Researcher: The target is large ribosomal subunit protein bL21 from Wigglesworthia glossinidia brevipalpis: MYAIFKINGVQYKAKSGSVVCLNKISGDIGSTIEIKKIMALFNDEKIIFGQPFIKNSRIIATIKKHINGKKISIVKFSRRKHFKKITGYRQKLTNIKIIDICC

The starting antibody Fv, with its heavy chain (HC) and light chain (LC) each numbered sequentially, is: VH: QVQLVQSGAEVKKPGASVKVSCKASGYGSINHLYHWVRQAPGQGLEWMGYILMKSGYIKYNEKFKGKATMTSDTSASTAYMELSSLRSDDTAVYYCARPSREQGTIAYWGQGTTVTVSS VL: DIVMTQSPSTLSASVGDRVTITCKASQSVDDDLAWYQQKPGKAPKLLISDADELASGVPSRFSGSGSGTEFTLTISSLQPDDFATYFCQQYYLLPWTFGQGTKLEIK

The two are predicted to dock like this:
Amino acid sequence: MYAIFKINGVQYKAKSGSVVCLNKISGDIGSTIEIKKIMALFNDEKIIFGQPFIKNSRIIATIKKHINGKKISIVKFSRRKHFKKITGYRQKLTNIKIIDICC
Amino acid sequence: QVQLVQSGAEVKKPGASVKVSCKASGYGSINHLYHWVRQAPGQGLEWMGYILMKSGYIKYNEKFKGKATMTSDTSASTAYMELSSLRSDDTAVYYCARPSREQGTIAYWGQGTTVTVSS
Amino acid sequence: DIVMTQSPSTLSASVGDRVTITCKASQSVDDDLAWYQQKPGKAPKLLISDADELASGVPSRFSGSGSGTEFTLTISSLQPDDFATYFCQQYYLLPWTFGQGTKLEIK
Repeated sequence: MYAIFKINGVQYKAKSGSVVCLNKISGDIGSTIEIKKIMALFNDEKIIFGQPFIKNSRIIATIKKHINGKKISIVKFSRRKHFKKITGYRQKLTNIKIIDICC
Repeated sequence: QVQLVQSGAEVKKPGASVKVSCKASGYGSINHLYHWVRQAPGQGLEWMGYILMKSGYIKYNEKFKGKATMTSDTSASTAYMELSSLRSDDTAVYYCARPSREQGTIAYWGQGTTVTVSS
Repeated sequence: DIVMTQSPSTLSASVGDRVTITCKASQSVDDDLAWYQQKPGKAPKLLISDADELASGVPSRFSGSGSGTEFTLTISSLQPDDFATYFCQQYYLLPWTFGQGTKLEIK
């Protein structure tokens, strides 16, 4: 079984036992979190879609670590202002281990 | 320092019930899954399920659904497991356990609670 | 359910021996495999997590290896304190399951 879920406006895919890398979320390493914004559940022959979220379902996960991602360049164009801007950005990430997907 | 302290040994007759407690100490104790594991005499270990202490969310091993009822008291940092309609084959040591901060599996165990069911 | 099968069921050995215990899973559990030591009347003690990660405070003579379906626990030089029962456990999928145990006895 796997699920499509949403955290802070971003969609992720996960199955039980997997490690998922998210945009940073708060929480102590080793603590357990519940994810209730589940958009879809897929098992062998059934697909369940939420409207927008599936009721009475949740993902149980443990925070494994918080990491800094690769530095990326962000390029902005302004047609009206006739300029180009390049800035550096380091993405902050959180790894979680999926313990259980419950419906 | 994480410690799990369980209630004392119980001797029960068939058909009775028993409620085992597991008091957790240490910072952040309510933010963890608390697992229950049983060990019948001379037997291996069986995972019975977990409770998330903070929310009270429970997952049972299907084998023990209807036999075990898990609850928690977040204000007392205590997890409970009640066994109903006791039979002689429910005689076992019952452990509560939780993961460490560094480990994805069980690292801290209670001392165990011996439940003996005899006529 | 994922069945965990240990071998041997009983192992006799002497202090100073190198011993190896094997655990086989009925399907892949990746590296989500733990080893526990249990002495009579005591709760299990975590030795190894993630197949090969030594838990805090565990002597370095203990080591784990394997991935997928086959795993080993090795004690490089057996000490008197090491006579106990050893269990493997998978935590890849619920329900979590344990091997039947390997009793390590003094020869």

Modeller: All structures and binding outcomes here are predicted, not measured.

Researcher: Does HC p.His32Asn/p.Lys59Trp tend to improve or spoil binding?

Modeller: It is predicted to spoil it badly. In the starting design, our template, HC His32 in CDR-H1 hydrogen-bonds to the backbone of target Gly30, and HC Lys59 in CDR-H2 forms a salt bridge with target Asp100. Tryptophan cannot supply that charge, but the variant has no reliable pose, and either substitution could be responsible.

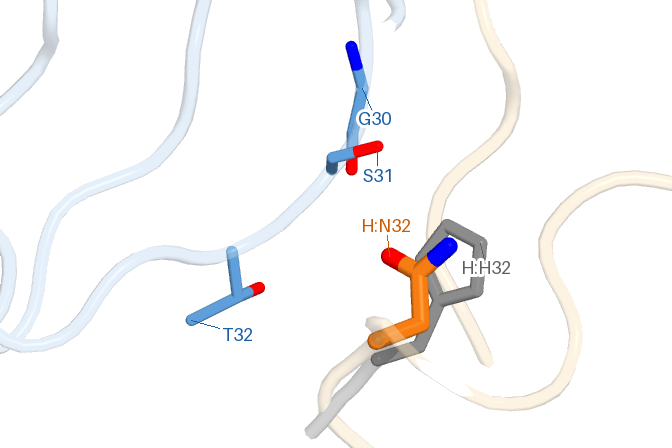
HC p.His32Asn, with the old side chain gray, the new one orange, and target Gly30, Ser31 and Thr32 blue. Here and below, any dashes link polar atoms that lie close in one sampled model; the text counts only contacts that most of the models share.

Researcher: Would HC p.Arg101Trp with LC p.Asp50Glu hurt how this binder sticks?

Modeller: Yes, it's predicted to hurt greatly. HC Arg101 in CDR-H3 only grazes target Asp28, Ile29 and Gly30, as LC Asp50 in CDR-L2 does target Lys64. Such faint contacts don't explain the drop, and the variant's placement is uncertain.

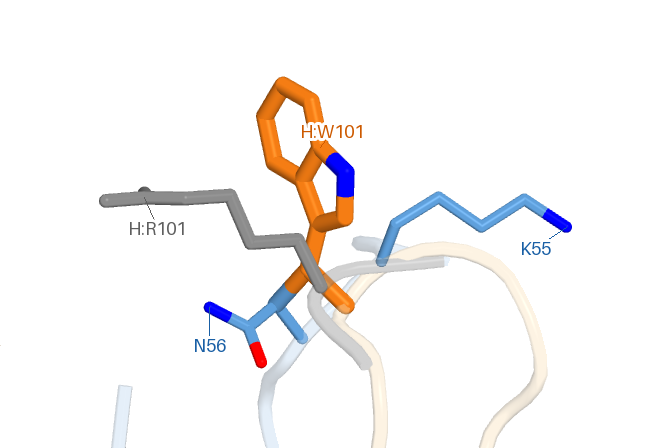
HC p.Arg101Trp with target Lys55 and Asn56, the old binder superimposed on the new pose.

Researcher: Evaluate the effect of HC p.Tyr57Thr with LC p.Trp96Tyr on affinity.

Modeller: No discernible effect on predicted affinity. HC Tyr57 in CDR-H2 rests against target Arg58, Ile60 and Cys102. Threonine keeps the Arg58 packing and hydrogen-bonds to target Glu34 and Arg58, perhaps an even trade. In CDR-L3, either ring at LC 96 just brushes target Ile99. The template stays.

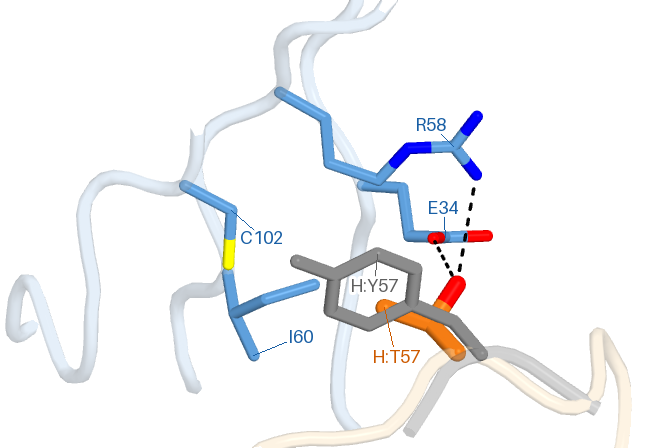
HC p.Tyr57Thr with target Glu34, Arg58, Ile60 and Cys102.

Researcher: HC p.Ser55His with LC p.Tyr92Gln: good idea or bad idea for binding?

Modeller: Mildly bad; modelled binding drops slightly. HC Ser55 in CDR-H2 hydrogen-bonds to target Glu34. Histidine loses that bond, and HC Leu52 stops leaning on the same glutamate. LC Gln92 in CDR-L3 sits more snugly against target Gly17 than tyrosine does, apparently without compensating.

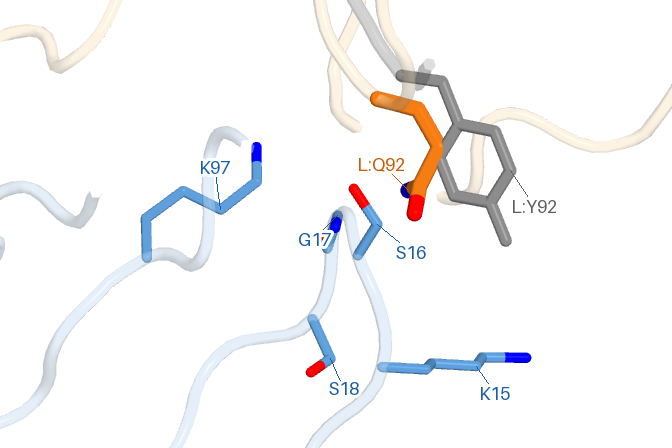
LC p.Tyr92Gln with target Lys15 through Ser18 and Lys97.

Researcher: Any binding benefit from HC p.Arg101Gly/p.Gln103Gly?

Modeller: Yes, a predicted benefit, and this becomes the template. In CDR-H3, Gly101 skims target Ile29 and Gly30 much as arginine does. Both glycines lightly touch target Lys64, whereas HC Gln103 has no steady partner. The contacts explain little; shedding bulk or gaining backbone freedom may help the loop settle.

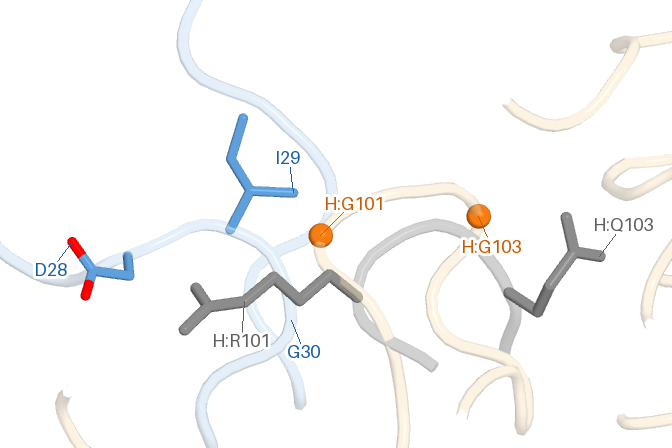
HC p.Arg101Gly/p.Gln103Gly with target Asp28, Ile29 and Gly30.

Researcher: Is HC p.Leu33Phe/p.Gly104Glu likely to improve binding or spoil it?

Modeller: It is expected to spoil it severely, leaving no dependable pose. HC Leu33 in CDR-H1 makes a backbone hydrogen bond to target Thr32 and nestles among Thr32, Ile60 and Ile99. HC Gly104 in CDR-H3 grazes target Thr62. Either larger replacement might crowd these target strands.

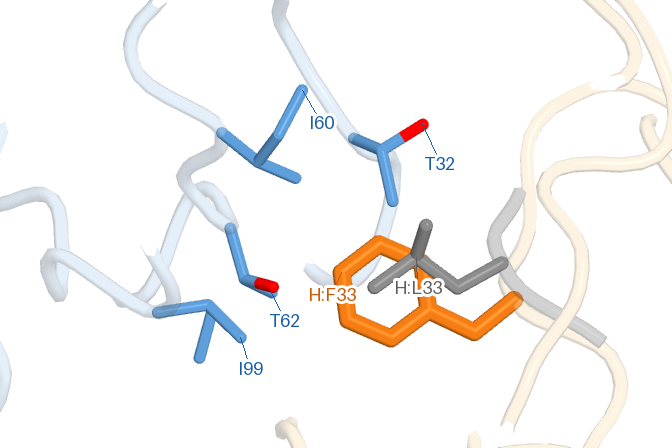
HC p.Leu33Phe with target Thr32, Ile60, Thr62 and Ile99.

Researcher: Would HC p.His32Leu/p.Tyr57Phe hurt binding?

Modeller: No, no real effect is predicted, so the template stays. HC Leu32 gives up histidine's hydrogen bond to target Gly30 and its close fit against Gly30 and Ser31. HC Phe57 keeps tyrosine's packing, suggesting the hydroxyl is dispensable. Elsewhere, HC Tyr50 gains packing against target Ile60 and Asp100 while CDR-L3 loses contacts, which may balance out.

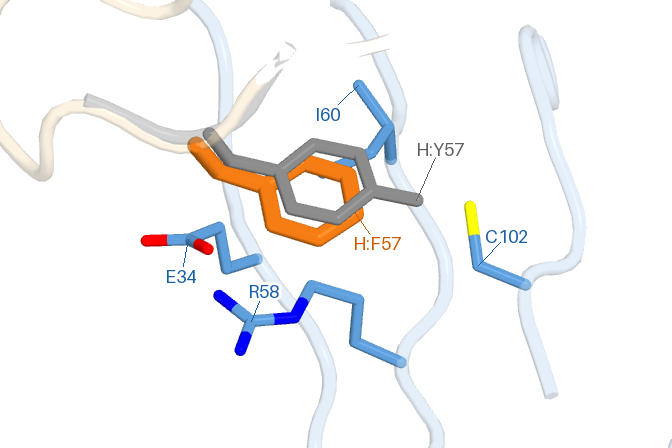
HC p.Tyr57Phe with target Glu34, Arg58, Ile60 and Cys102.

Researcher: Evaluate what HC p.His32Tyr/p.Tyr57Ser does to affinity.

Modeller: Predicted affinity increases, and both substitutions join the template. HC Tyr32 lies against target Gly30 and Ser31, without histidine's hydrogen bond. HC Ser57 exchanges ring contacts with target Ile60 and Cys102 for hydrogen bonds to Glu34 and Arg58, charged partners that suit a hydroxyl. HC Ile58 gains a backbone bond to target Arg58, and HC Tyr50 settles against target Ile60 and Asp100. Neither substitution can be credited alone.

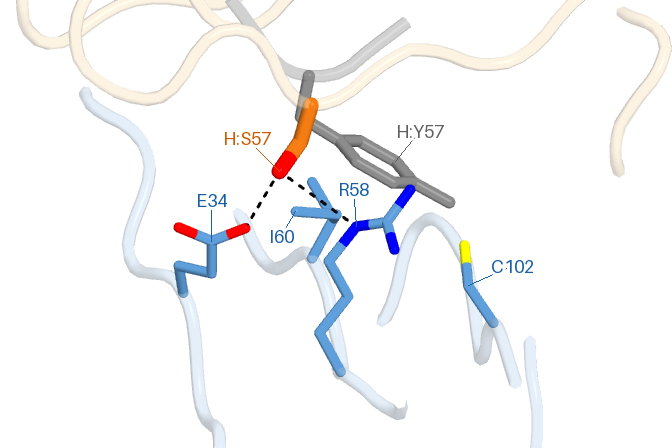
HC p.Tyr57Ser with target Glu34, Arg58, Ile60 and Cys102.

Researcher: HC p.Leu52Tyr/p.Gly101Ser: good idea or bad?

Modeller: Neither, really. Modelled binding holds steady, and the template is unchanged. Tyrosine at HC 52 in CDR-H2 covers target Thr32 and Glu34, as leucine does. HC Ser101, like glycine, makes only glancing contact with target Ile29, while HC Pro99 gains packing against target Gly30.

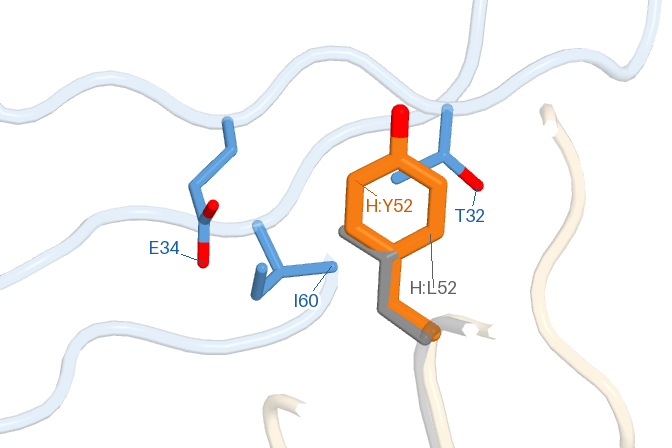
HC p.Leu52Tyr with target Thr32, Glu34 and Ile60.

Researcher: Any benefit from HC p.Ile58Thr/p.Gly104Asp?

Modeller: No predicted benefit, no harm, so neither is kept. HC 58 retains its backbone bond to target Arg58. Where glycine only brushes target Thr62, HC Asp104 presses against Thr62 and Lys97 and forms salt bridges with target Lys64 and Lys97. The cost of stripping water from those charges may cancel their attraction.

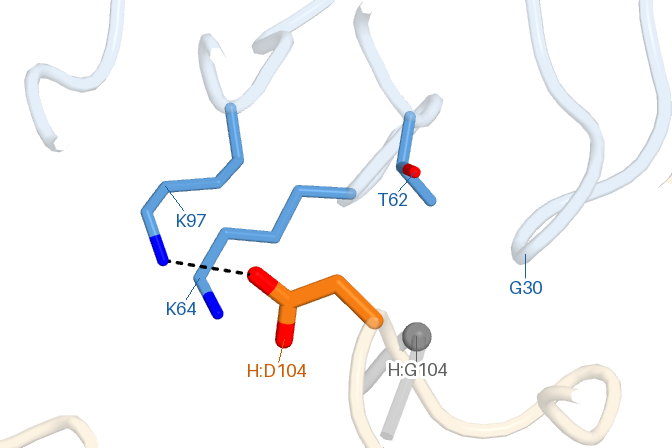
HC p.Gly104Asp with target Gly30, Thr62, Lys64 and Lys97.

Researcher: Does HC p.Tyr32Gln/p.Gly103Trp tend to improve or spoil binding?

Modeller: It spoils predicted binding by a wide margin, and the variant cannot be placed with confidence. Glutamine removes the HC 32 ring that lies on target Gly30 and Ser31, while tryptophan adds bulk where HC Gly103 skims target Lys64. Lost packing and crowding are both plausible causes.

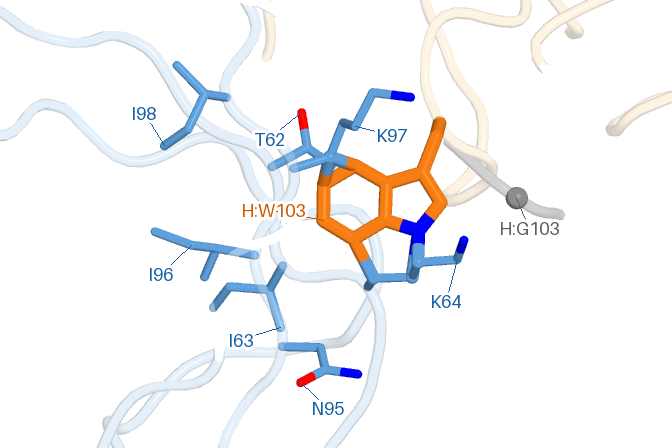
HC p.Gly103Trp with target Thr62 through Lys64 and Asn95 through Ile98, the old binder superimposed on the new pose.

Researcher: Would HC p.Asn31Gln with LC p.Leu93Gln hurt how it sticks?

Modeller: Yes, it's predicted to hurt. HC 31 in CDR-H1 keeps its backbone-to-backbone bond with target Thr32, but LC 93 in CDR-L3 loses leucine's contact with target Ser16. LC Tyr91 and Tyr92 also lose their holds on target Lys97 and Gly17, and HC Ser57 its bond to target Arg58. The leucine may help seat its loop.

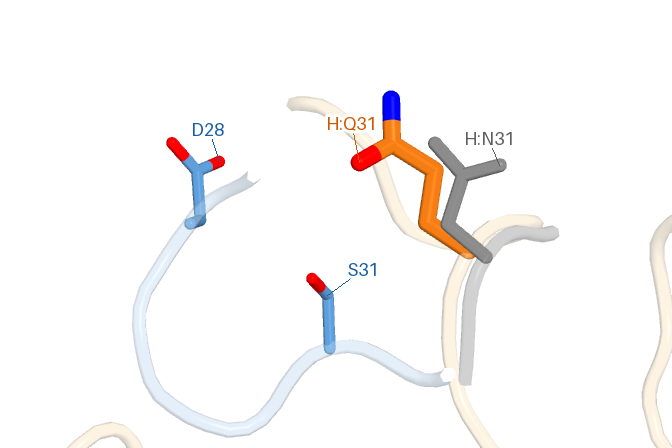
HC p.Asn31Gln with target Asp28 and Ser31.

Researcher: Evaluate the effect of HC p.Ser100Asn with LC p.Tyr91Trp.

Modeller: No discernible change in computed affinity, so the template stands. Either residue at HC 100 in CDR-H3 hardly reaches target Ile29 and Gly30. LC Trp91 preserves the backbone bond to target Lys97 and spreads its larger ring over Lys97 and Ile99, without evident reward.

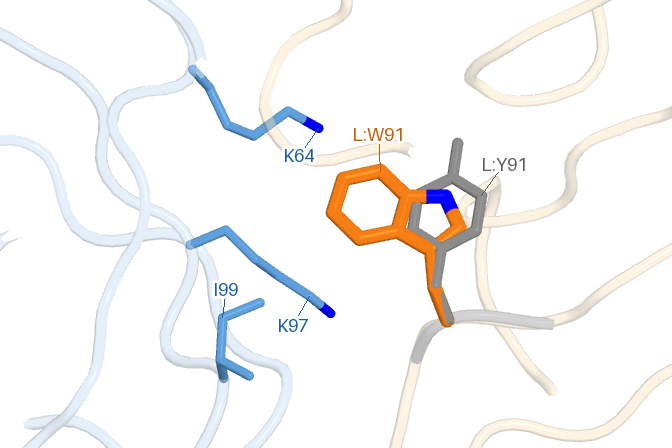
LC p.Tyr91Trp with target Lys64, Lys97 and Ile99.

Researcher: HC p.Tyr50Ser/p.Gly101Leu: good or bad for binding?

Modeller: Bad; predicted binding drops steeply. HC Tyr50 in CDR-H2 lays its ring against target Ile60 and Asp100 and hydrogen-bonds to the latter. Serine, presumably too short, makes no lasting contact, and backbone bonds to target Thr32 and Arg58 disappear too. HC Leu101 remains peripheral beside target Ile29 and Gly30, though its bulk could contribute.

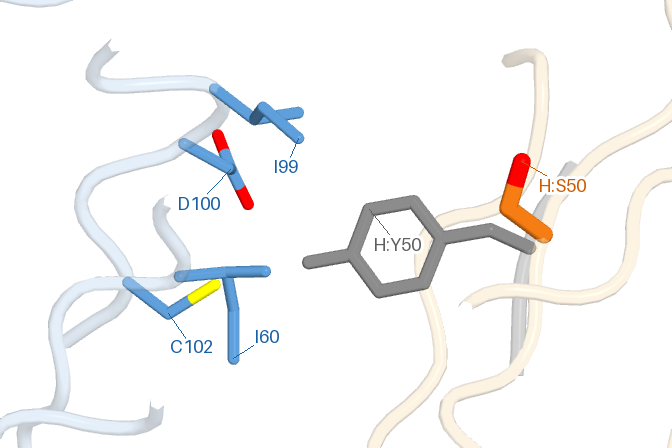
HC p.Tyr50Ser with target Ile60, Ile99, Asp100 and Cys102.

Researcher: Any binding benefit from HC p.Gly101Asp with LC p.Asp32Glu?

Modeller: None. It's a slight predicted liability. LC Asp32 in CDR-L1 pairs with target Lys97, and the longer glutamate reaches Lys64 as well. However, LC Asp50 loses its own bridge to target Lys64, so one acid may simply displace another. HC 101 keeps its faint contacts, while HC Leu33 and Ile58 lose their backbone bonds to the target.

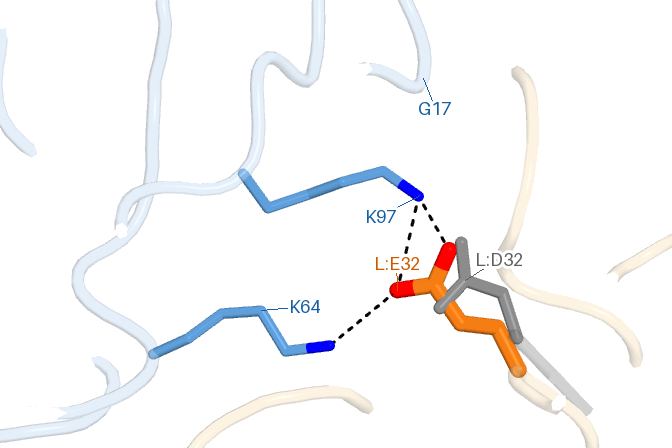
LC p.Asp32Glu with target Gly17, Lys64 and Lys97.

Researcher: Is HC p.Leu52Tyr with LC p.Asp30Arg likely to improve binding or spoil it?

Modeller: It is predicted to improve it, and this becomes the template. HC Tyr52 keeps leucine's contacts with target Thr32 and Glu34. LC Arg30 in CDR-L1 grazes target Gly17 and Ser18, where aspartate has no steady partner. The earlier trial containing HC p.Leu52Tyr is neutral, which hints at the arginine, but it also alters HC 101, and the contacts don't settle the cause.

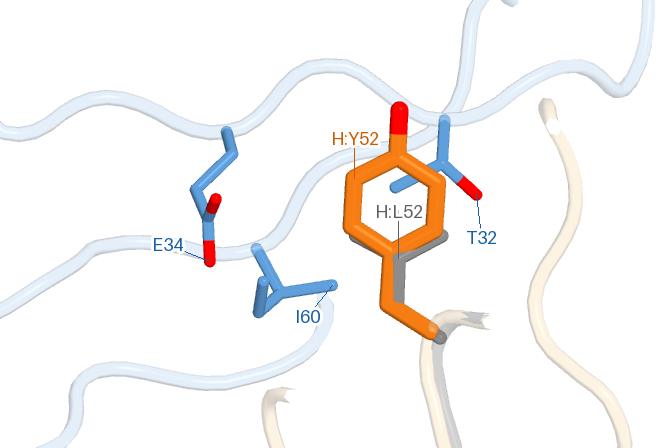
HC p.Leu52Tyr beside target Thr32, Glu34 and Ile60.

Researcher: Would HC p.Asn31Asp/p.Ile58Thr hurt binding?

Modeller: No, little effect is expected, and neither is carried forward. HC Asp31 keeps asparagine's main-chain pairing with target Thr32, which needs no particular side chain. HC Thr58 makes a backbone bond to target Arg58 that isoleucine lacks in this template, to no apparent advantage.

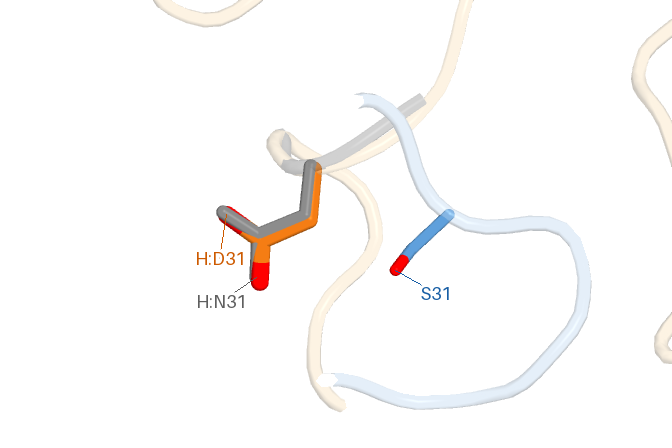
HC p.Asn31Asp with target Ser31.

Researcher: Evaluate the effect of HC p.Leu33Ser with LC p.Arg30Gln on affinity.

Modeller: Predicted affinity is about the same, so the template stays. HC Ser33 keeps the backbone bond to target Thr32 and adds another hydrogen bond there, perhaps offsetting the loss of leucine's packing against Thr32 and Ile60. LC Gln30 loses the light touch on target Gly17 and Ser18, suggesting arginine is not essential.

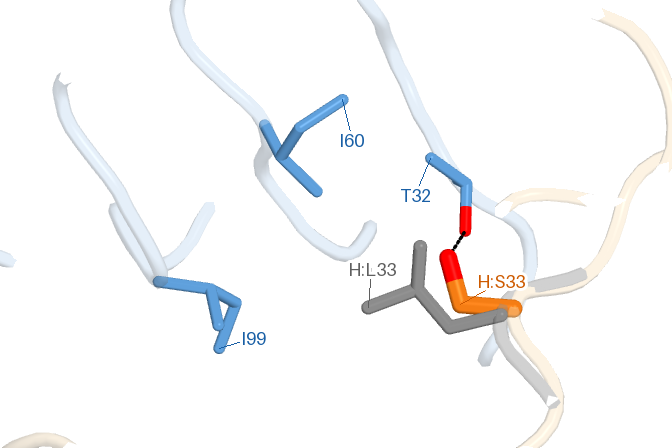
HC p.Leu33Ser with target Thr32, Ile60 and Ile99.

Researcher: Which design is best overall?

Modeller: The one carrying HC p.His32Tyr/p.Leu52Tyr/p.Tyr57Ser/p.Arg101Gly/p.Gln103Gly and LC p.Asp30Arg. It is predicted to bind far better than the start, with a confidently modelled interface: VH: QVQLVQSGAEVKKPGASVKVSCKASGYGSINYLYHWVRQAPGQGLEWMGYIYMKSGSIKYNEKFKGKATMTSDTSASTAYMELSSLRSDDTAVYYCARPSGEGGTIAYWGQGTTVTVSS VL: DIVMTQSPSTLSASVGDRVTITCKASQSVRDDLAWYQQKPGKAPKLLISDADELASGVPSRFSGSGSGTEFTLTISSLQPDDFATYFCQQYYLLPWTFGQGTKLEIK

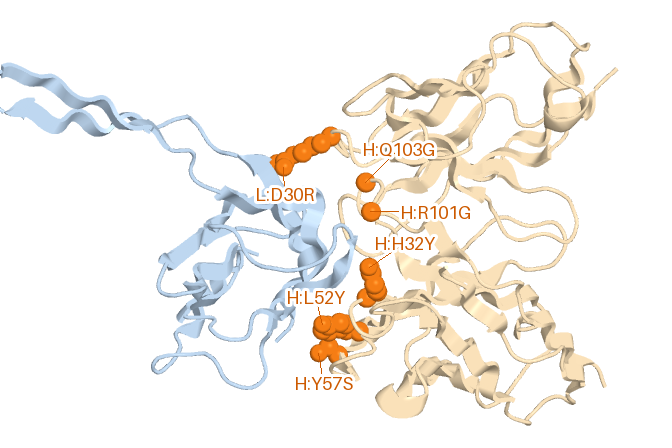
The whole final complex, target pale blue and binder pale orange, with side chains that differ from the start as orange spheres.

Researcher: What does this target want from a binder?

Modeller: The predictions favor aromatic and aliphatic packing across its strands, bordered by polar partners, though paired substitutions leave individual preferences inferred. In CDR-H1, that means backbone bonds from HC 31 and 33 to target Thr32, tyrosine at HC 32, and leucine or serine at HC 33. In CDR-H2, they favor Tyr50 against target Ile60 and Asp100, Lys59 pairing with that aspartate, tyrosine or leucine at HC 52, and small hydroxyl side chains at HC 55 and 57 for target Glu34. CDR-H3 fares best with glycines at HC 101 and 103.

LC Asp32 and Asp50 supply acids for target Lys97 and Lys64, while the leucines and aromatic residues of CDR-L3 cover target Ser16, Gly17 and Ile99.

The predictions argue against bulky hydrophobic residues at HC 101 or 103, phenylalanine at HC 33 together with glutamate at HC 104, and giving up the contacts of HC Tyr50, HC Lys59 or LC Leu93. Extra salt bridges or packing do not necessarily raise predicted affinity.